# Mutating a minibinder against a Sphingomonas koreensis ATPase

The target is an ATPase from Sphingomonas koreensis, possibly a single domain of it.

Target sequence: MTPPEHAKFIVERRLPGSPAHAFRFWAEPDLKRIWTGCHADWEELENRFAFSPGAIESVRWRMPDGQEFAVRIHYFEILAAQRIVYAYDMALGGRCISVSLVTVEFVPADGETLMRFTEQAAFLDGSDSAARIAGTHEGFDRLVLLMAEAHNA

Starting binder sequence: SLLRRAFLEYLPRMSKSSFKFLSARFKNKFKKDPEMIKGIEDKLKNGEIEDPEMRELVKEYIEKLKQ

Backbone model:
Amino acid sequence: MTPPEHAKFIVERRLPGSPAHAFRFWAEPDLKRIWTGCHADWEELENRFAFSPGAIESVRWRMPDGQEFAVRIHYFEILAAQRIVYAYDMALGGRCISVSLVTVEFVPADGETLMRFTEQAAFLDGSDSAARIAGTHEGFDRLVLLMAEAHNA
Amino acid sequence: SLLRRAFLEYLPRMSKSSFKFLSARFKNKFKKDPEMIKGIEDKLKNGEIEDPEMRELVKEYIEKLKQ
Repeated sequence: MTPPEHAKFIVERRLPGSPAHAFRFWAEPDLKRIWTGCHADWEELENRFAFSPGAIESVRWRMPDGQEFAVRIHYFEILAAQRIVYAYDMALGGRCISVSLVTVEFVPADGETLMRFTEQAAFLDGSDSAARIAGTHEGFDRLVLLMAEAHNA
Repeated sequence: SLLRRAFLEYLPRMSKSSFKFLSARFKNKFKKDPEMIKGIEDKLKNGEIEDPEMRELVKEYIEKLKQ
């Protein structure tokens, strides 16, 4: 049995657009799934979007090796264009591999948005925060691109 | 443009999965942007894309953009 590893990390990103615009990429299912679900070789098996306090959102994929990967999100607080607080878990092959608490904040910054993402994670499969941090940055790189696409003049 | 700058900045660290998805999404916009095509070519020439599979995907994409 692998002992749990705990970590906290913060990622800050300057996003092209207002806090209300950035918030839509979390609040709207077609926008959220694009930057969070960019897995070209994975087969989407389920995507149940739910974005309200007390709601449970779930997404499940089949990876190329045949294993299923699943994420469930439990929302605690949603303040439009300001803050989102949620917990989420990840499961691989039906086994929970991590659980996290997340706070996302949106602050206006000269016509753009400073987004601060704070995650406190428990890793249950022997992994550490390095891969999670890298994956988080990659997701936010996609978010920046999608918002820049909307801004393209 | 902002999109061109952001894509070129991300490209060297982009995963194959992200590249396949994002390149397909932006294809029509990039076909109309000679500076984008040159920017991608420069990333290859400068050795900024190190993974051999990614380098091949990017080469194939450049050819699609020039069609």

All structures and binding outcomes here are computational predictions, and none has been measured.

Mutant 1. The binder receives R25Y, in its second helix, and the predicted outcome is a decline in binding. The arginine lies against target L146 and forms a salt bridge with target E149. Tyrosine keeps the L146 contact and reaches target I34, but has no charge to offer the glutamate. The added nonpolar contact apparently does not make up for the lost ion pair, and the starting design remains the reference.

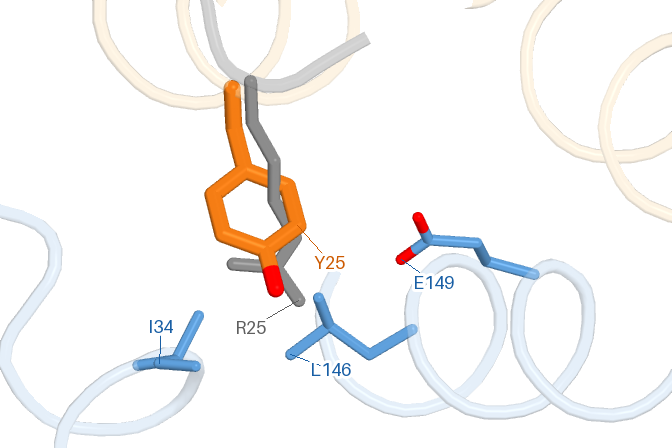
R25Y beside target I34, L146 and E149, with the old side chain in gray, the new one in orange and target residues in blue. In every panel, a dashed line is a polar contact in that particular model; only those that persist from model to model count as bonds in the text.

Mutant 2. Given R13L+R25Q, the model expects greatly diminished binding. In the reference, binder R13 in the first helix pairs with target D141, while binder R25 pairs with target E149. Both positive charges are removed, and the mutant cannot be placed reliably on the target. Losing the salt bridges is a plausible cause, though the two mutations cannot be judged separately.

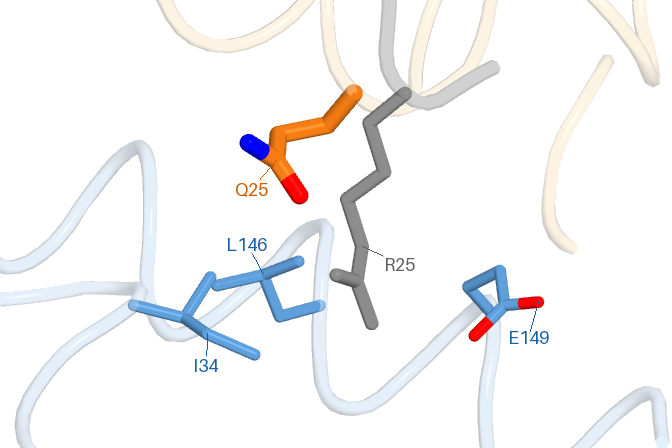
R25Q shown with target I34, L146 and E149.

Mutant 3. Swapped into the reference, Y10A boosts predicted binding. The tyrosine, in the binder's first helix, hydrogen-bonds to the side chain and backbone of target E138 and lies across D141, R142 and L145. Alanine touches only D141, so the contacts do not explain the gain. The ring may carry a cost in this particular placement among charged residues. The mutant becomes the reference.

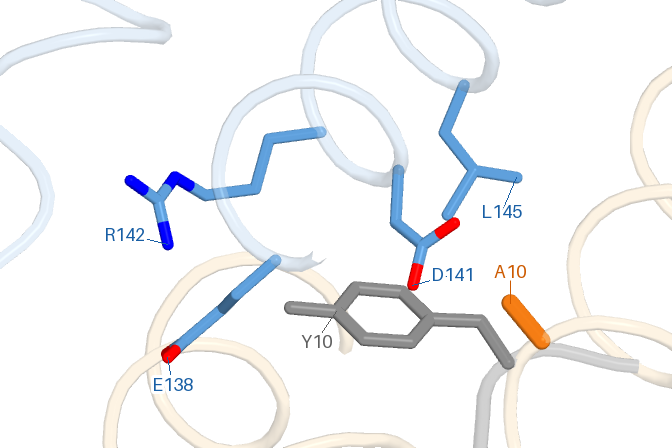
Y10A shown with target E138, D141, R142 and L145.

Mutant 4. With S17N, near the start of the binder's second helix, the predicted outcome is essentially no change. The serine in the reference only grazes target C38, A40 and E138, and asparagine is similarly loose beside C38, H39 and D41. One small polar residue seems as good as the other at this edge of the interface. The serine stays.

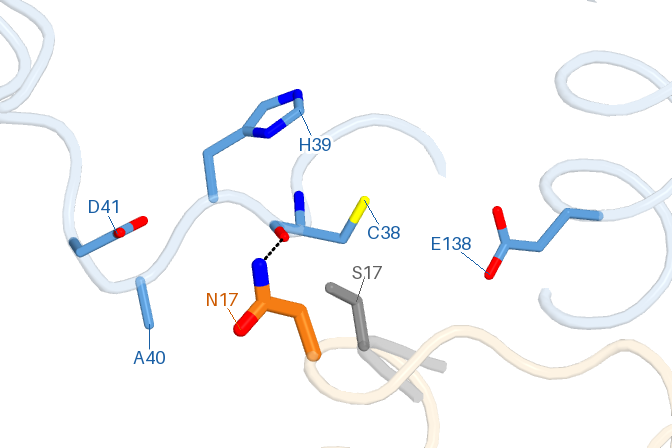
S17N shown with target C38, H39, A40, D41 and E138.

Mutant 5. For R13Y, the model expects much weaker binding. Binder R13 sits close to the target's own R13, a potentially repulsive pairing, but also makes the salt bridge to target D141. Tyrosine removes both interactions and finds no lasting contact of its own. This suggests that the bridge is worth more than relief from the neighboring positive charge.

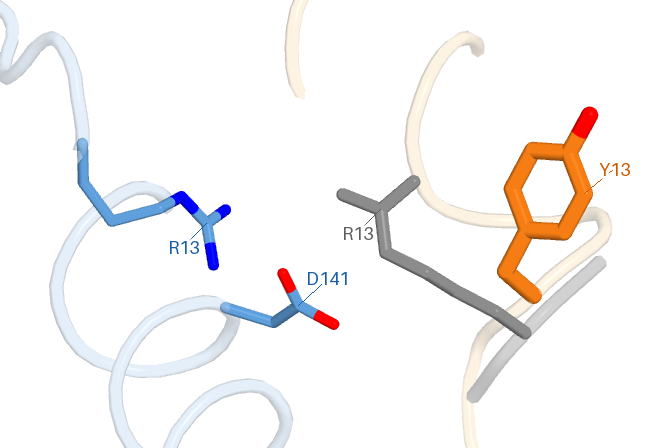
Binder R13Y shown with target R13 and D141.

Mutant 6. Introducing A6K+A24G strengthens predicted binding. In the binder's first helix, A6 touches target L145, whereas the longer lysine rests against V144 and A148, presumably using the hydrocarbon part of its side chain. Position 24, in the second helix, has no persistent target contact as either alanine or glycine. Lysine makes the visible difference, but an indirect effect of the glycine cannot be excluded. Both mutations enter the reference.

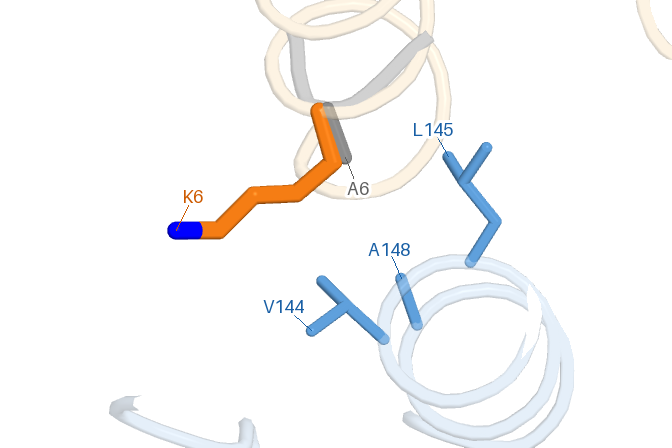
A6K shown with target V144, L145 and A148.

Mutant 7. The mutation is R25I, and the predicted result is a steep decline. The binder's arginine now runs along both target L146 and E149 while keeping its salt bridge to the latter. Isoleucine, shorter and uncharged, hardly reaches L146. Binder K29 settles against E149 but apparently cannot compensate, which again points to a need for reach and positive charge at position 25.

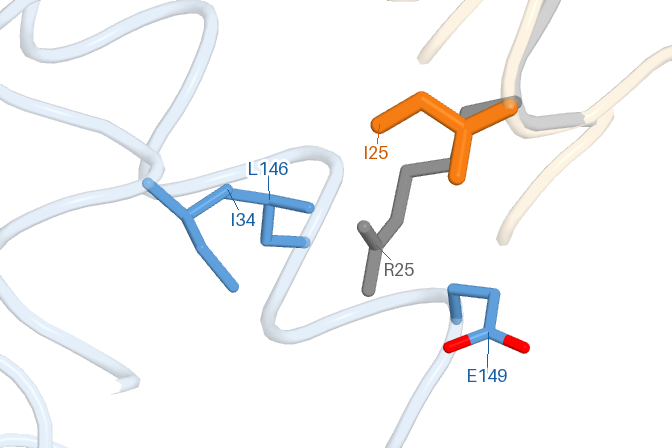
R25I shown with target I34, L146 and E149.

Mutant 8. Given R25Y again, this time in the current reference, the model expects sharply diminished binding. As before, the ring meets target I34 and L146 and gives up the E149 salt bridge. Binder L3 gains contact with target L145, and binder K29 with E149, without rescuing the mutant. The preference for arginine holds in both backgrounds.

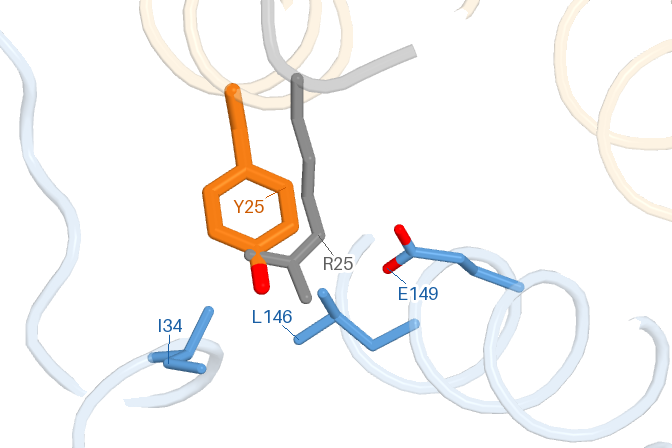
R25Y shown with target I34, L146 and E149.

Mutant 9. Placed in the reference, L2A+L3A severely impairs predicted binding. At the start of the binder's first helix, L2 nestles against target P16, A148 and H151, and L3 against A148 and E149. The alanines only skim A148 and, at position 3, L145. Binder K6 picks up contact with target L145 and binder R13 lies more closely against D141, but the lost hydrophobic bulk probably matters more. How the loss divides between the leucines is unresolved.

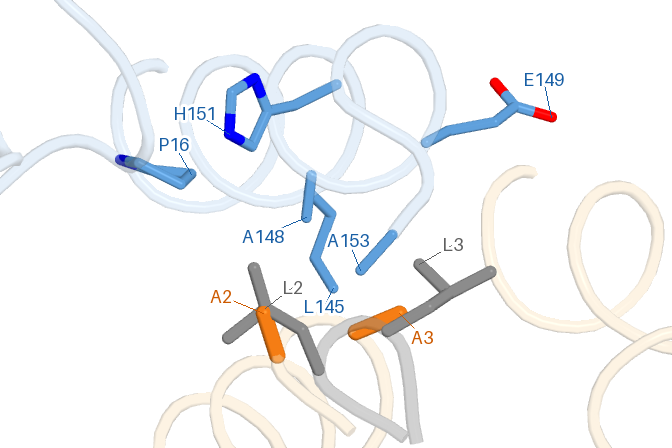
L2A+L3A shown with target P16, L145, A148, E149, H151 and A153.

Mutant 10. The mutation A10Y restores the binder's original tyrosine, and the predicted outcome is an improvement. Alanine touches only target D141, while the ring covers D141, V144 and L145. Binder L3 also gains L145 as binder L22 loses it, and binder K29 adds a hydrogen bond to the backbone of target E149. This does not simply undo mutant 3: with A6K+A24G present, the tyrosine lies toward V144 and no longer engages E138 or R142. That more hydrophobic setting may explain why it now helps. The mutant becomes the reference.

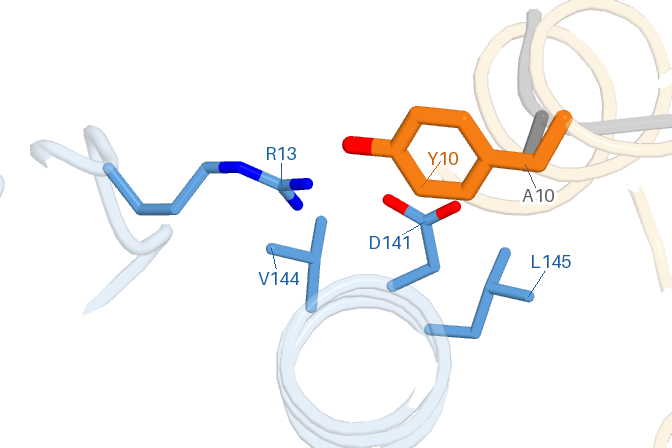
A10Y shown with target R13, D141, V144 and L145.

Mutant 11. With Y10H, the model expects reduced binding. Histidine keeps the contact with target D141 and hydrogen-bonds to target R13, but leaves V144 and L145. Binder K6 gains target A148, while binder L3 loses L145 and A148 and binder K29 loses its backbone hydrogen bond. The smaller, more polar ring seems a poorer cover for the hydrophobic patch.

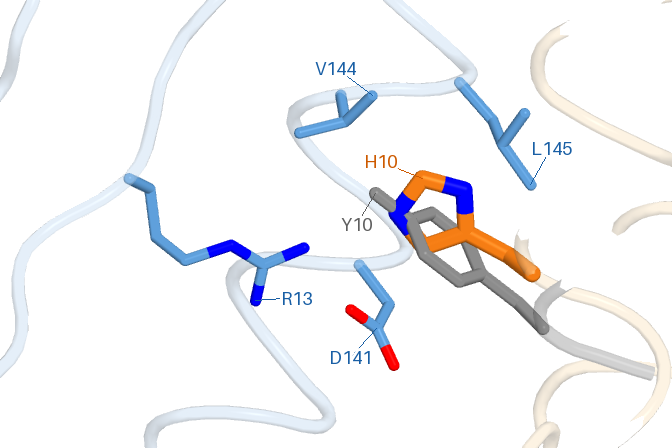
Y10H shown with target R13, D141, V144 and L145.

Mutant 12. Swapped in near the start of the binder's second helix, S18P greatly impairs predicted binding. The serine tucks against target R142 and hydrogen-bonds to both it and E138. With proline, the model finds no dependable binding arrangement. Proline lacks the hydroxyl and constrains the backbone, and either could contribute.

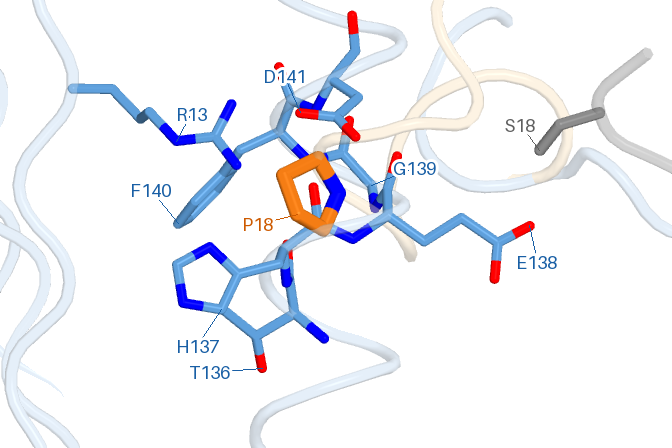
S18P, with the mutant overlaid on the reference's pose, shown with target R13 and the stretch from T136 to D141.

Mutant 13. The binder receives Y10F, and the predicted outcome is little or no change. Phenylalanine covers target D141, V144 and L145 just as tyrosine does. The hydroxyl therefore looks dispensable in this background, with the aromatic ring doing the work. The reference keeps its tyrosine.

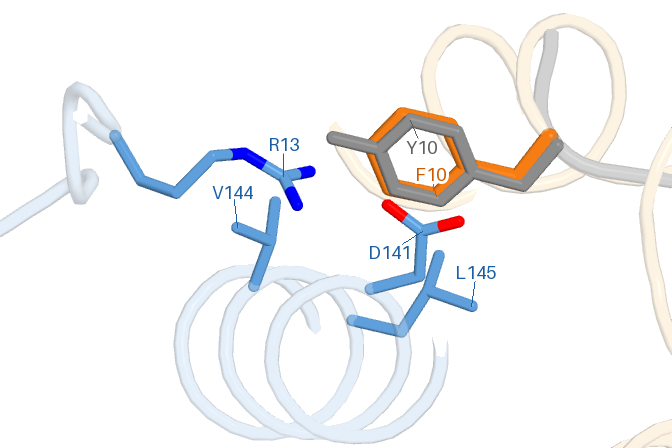
Y10F shown with target R13, D141, V144 and L145.

Mutant 14. Given K6Q, the model expects far poorer binding. Both side chains touch target V144, so the local contact does not account for the drop. Elsewhere, binder L3 loses target L145 and A148, and binder K29 loses its hydrogen bond to the E149 backbone. Lysine may help seat the binder through its length or its charge near an acidic surface, although it forms no salt bridge.

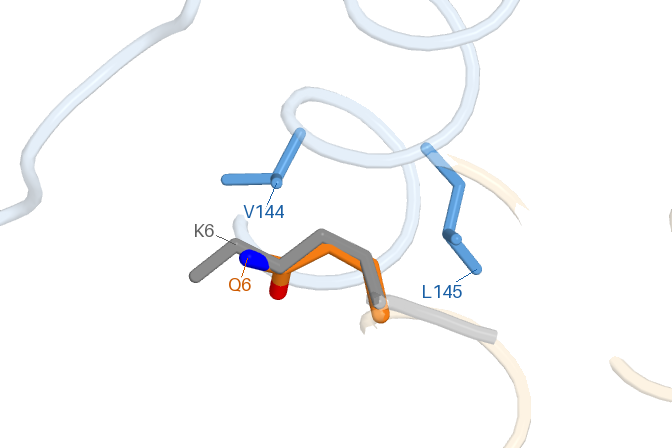
K6Q shown with target V144 and L145.

Mutant 15. In the reference background, S18H strongly impairs predicted binding. Histidine presses against target E138 and R142 but makes neither of the serine's hydrogen bonds. Binder L22 gains target L145, while binder R25 loses its close packing with E149. Together with the proline result, this suggests a site suited to a small side chain that can hydrogen-bond.

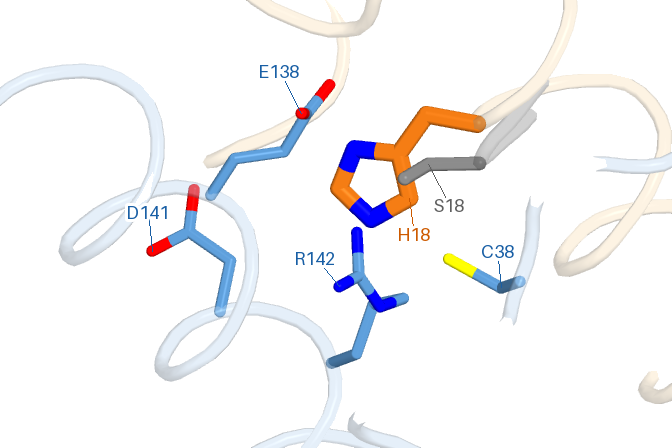
S18H shown with target C38, E138, D141 and R142.

Mutant 16. The mutation is L3R, and the predicted result is a large decline. The binder's leucine fits against target L145, A148 and E149, whereas arginine merely brushes these and N152, forming no salt bridge with the nearby glutamate. Binder K6 and L22 gain target L145, and binder S15 adds a backbone hydrogen bond to E138, but R25 and K29 each lose part of their hold on target E149. Position 3 appears to need compact hydrophobic packing more than charge.

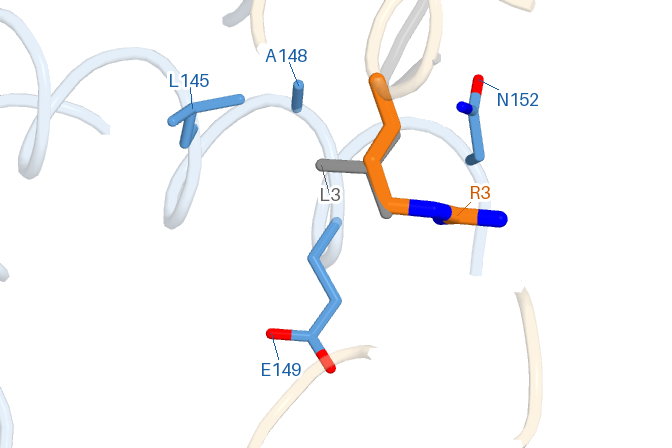
L3R shown with target L145, A148, E149 and N152.

Mutant 17. For L2D+Y10K, the model expects heavily diminished binding. Aspartate at binder position 2 loses target H151 and scarcely reaches P16 and A148, a largely nonpolar spot that offers a carboxylate little. Lysine at position 10 keeps the contacts with target D141, V144 and L145 and forms a salt bridge to D141, but comes close to the positively charged target R13. Binder R13 meanwhile loses its own bridge to D141, so one ion pair just replaces another. Either mutation, or both, could be responsible.

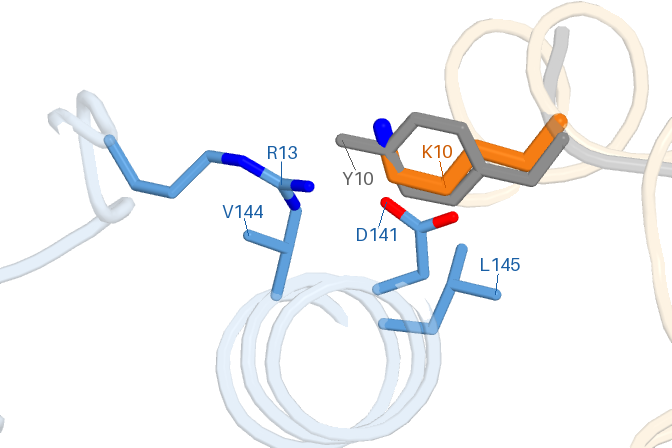
Y10K shown with target R13, D141, V144 and L145.

Mutant 18. Introduced into the binder's second helix, F21P severely weakens predicted binding. The phenylalanine reaches target I34 and C38, and without it the model cannot settle on a trustworthy pose. Proline both removes that hydrophobic contact and tends to break helices, so the result does not show how much the ring itself contributes.

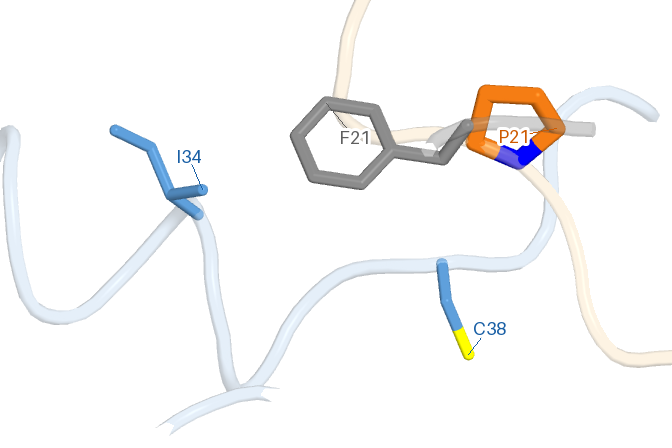
F21P shown with target I34 and C38.

Mutant 19. With L22Q, in the same binder helix, the predicted outcome is a marked decline. Leucine leans on target R142, while glutamine holds no consistent target contact. The binder shifts position, and its S18 loses both the packing against R142 and the hydrogen bonds to E138 and R142. The leucine probably helps keep the helix positioned for those polar interactions.

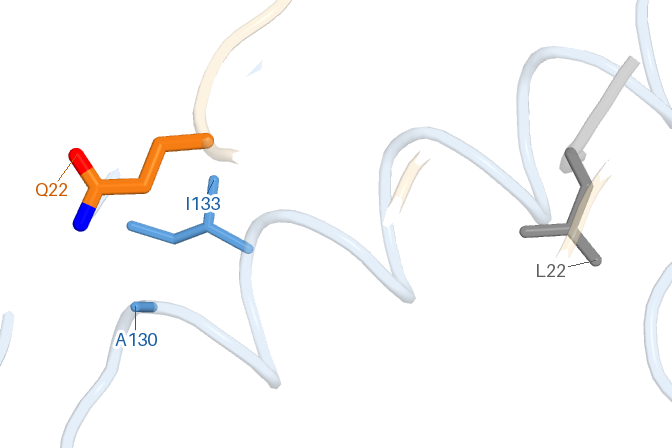
L22Q, with the old binder overlaid on the new pose, shown with target A130 and I133.

The best design overall is mutant 10. Since position 10 has returned to tyrosine, it differs from the start only by A6K+A24G. It is predicted to bind far better than the starting design, with a confidently modelled interface.

Final binder sequence: SLLRRKFLEYLPRMSKSSFKFLSGRFKNKFKKDPEMIKGIEDKLKNGEIEDPEMRELVKEYIEKLKQ

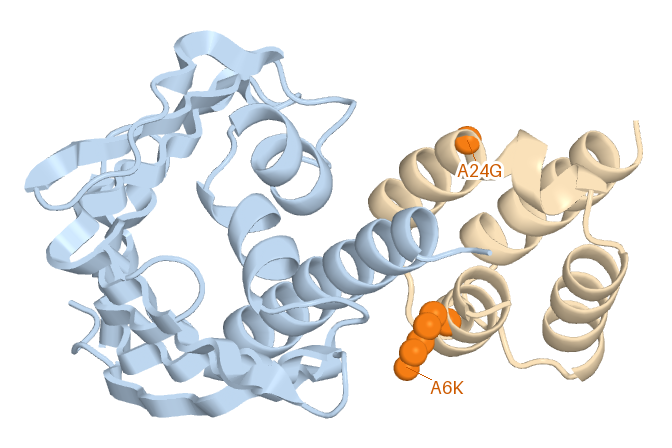
The whole final complex, with the target in pale blue, the binder in pale orange and the side chains that differ from the start as orange spheres.

For this target, the predictions favor a binder that covers the helical surface from target E138 to H151 with hydrophobic side chains and meets its acidic residues with positive charges. On the binder's first helix, they favor leucines at positions 2 and 3, against target P16, L145, A148 and H151, and lysine at 6, beside target V144. With A6K+A24G present, position 10 does best with tyrosine or phenylalanine over target V144 and L145. Binder R13 is worth keeping for its salt bridge to target D141, despite the target arginine nearby.

On the second helix, the predictions favor serine at 18 for hydrogen bonds to target E138 and R142, leucine at 22 against R142, and arginine at 25 for the bridge to E149. Binder F21 covers target I34 and C38, though it is compared only with proline. Binder F7 and F26 against target L145, S15 at E138 and K29 at E149 also contribute contacts but are never varied. Binder position 17 accepts serine or asparagine.

The predictions argue against trading the binder's arginines at 13 and 25 for uncharged residues, shrinking the interface leucines or making them polar, replacing K6 with glutamine, and putting histidine at 10 or 18 or proline at 18 or 21. They also favor retesting a position once its surroundings change, since tyrosine at 10 is a liability in the starting design and an asset alongside A6K+A24G.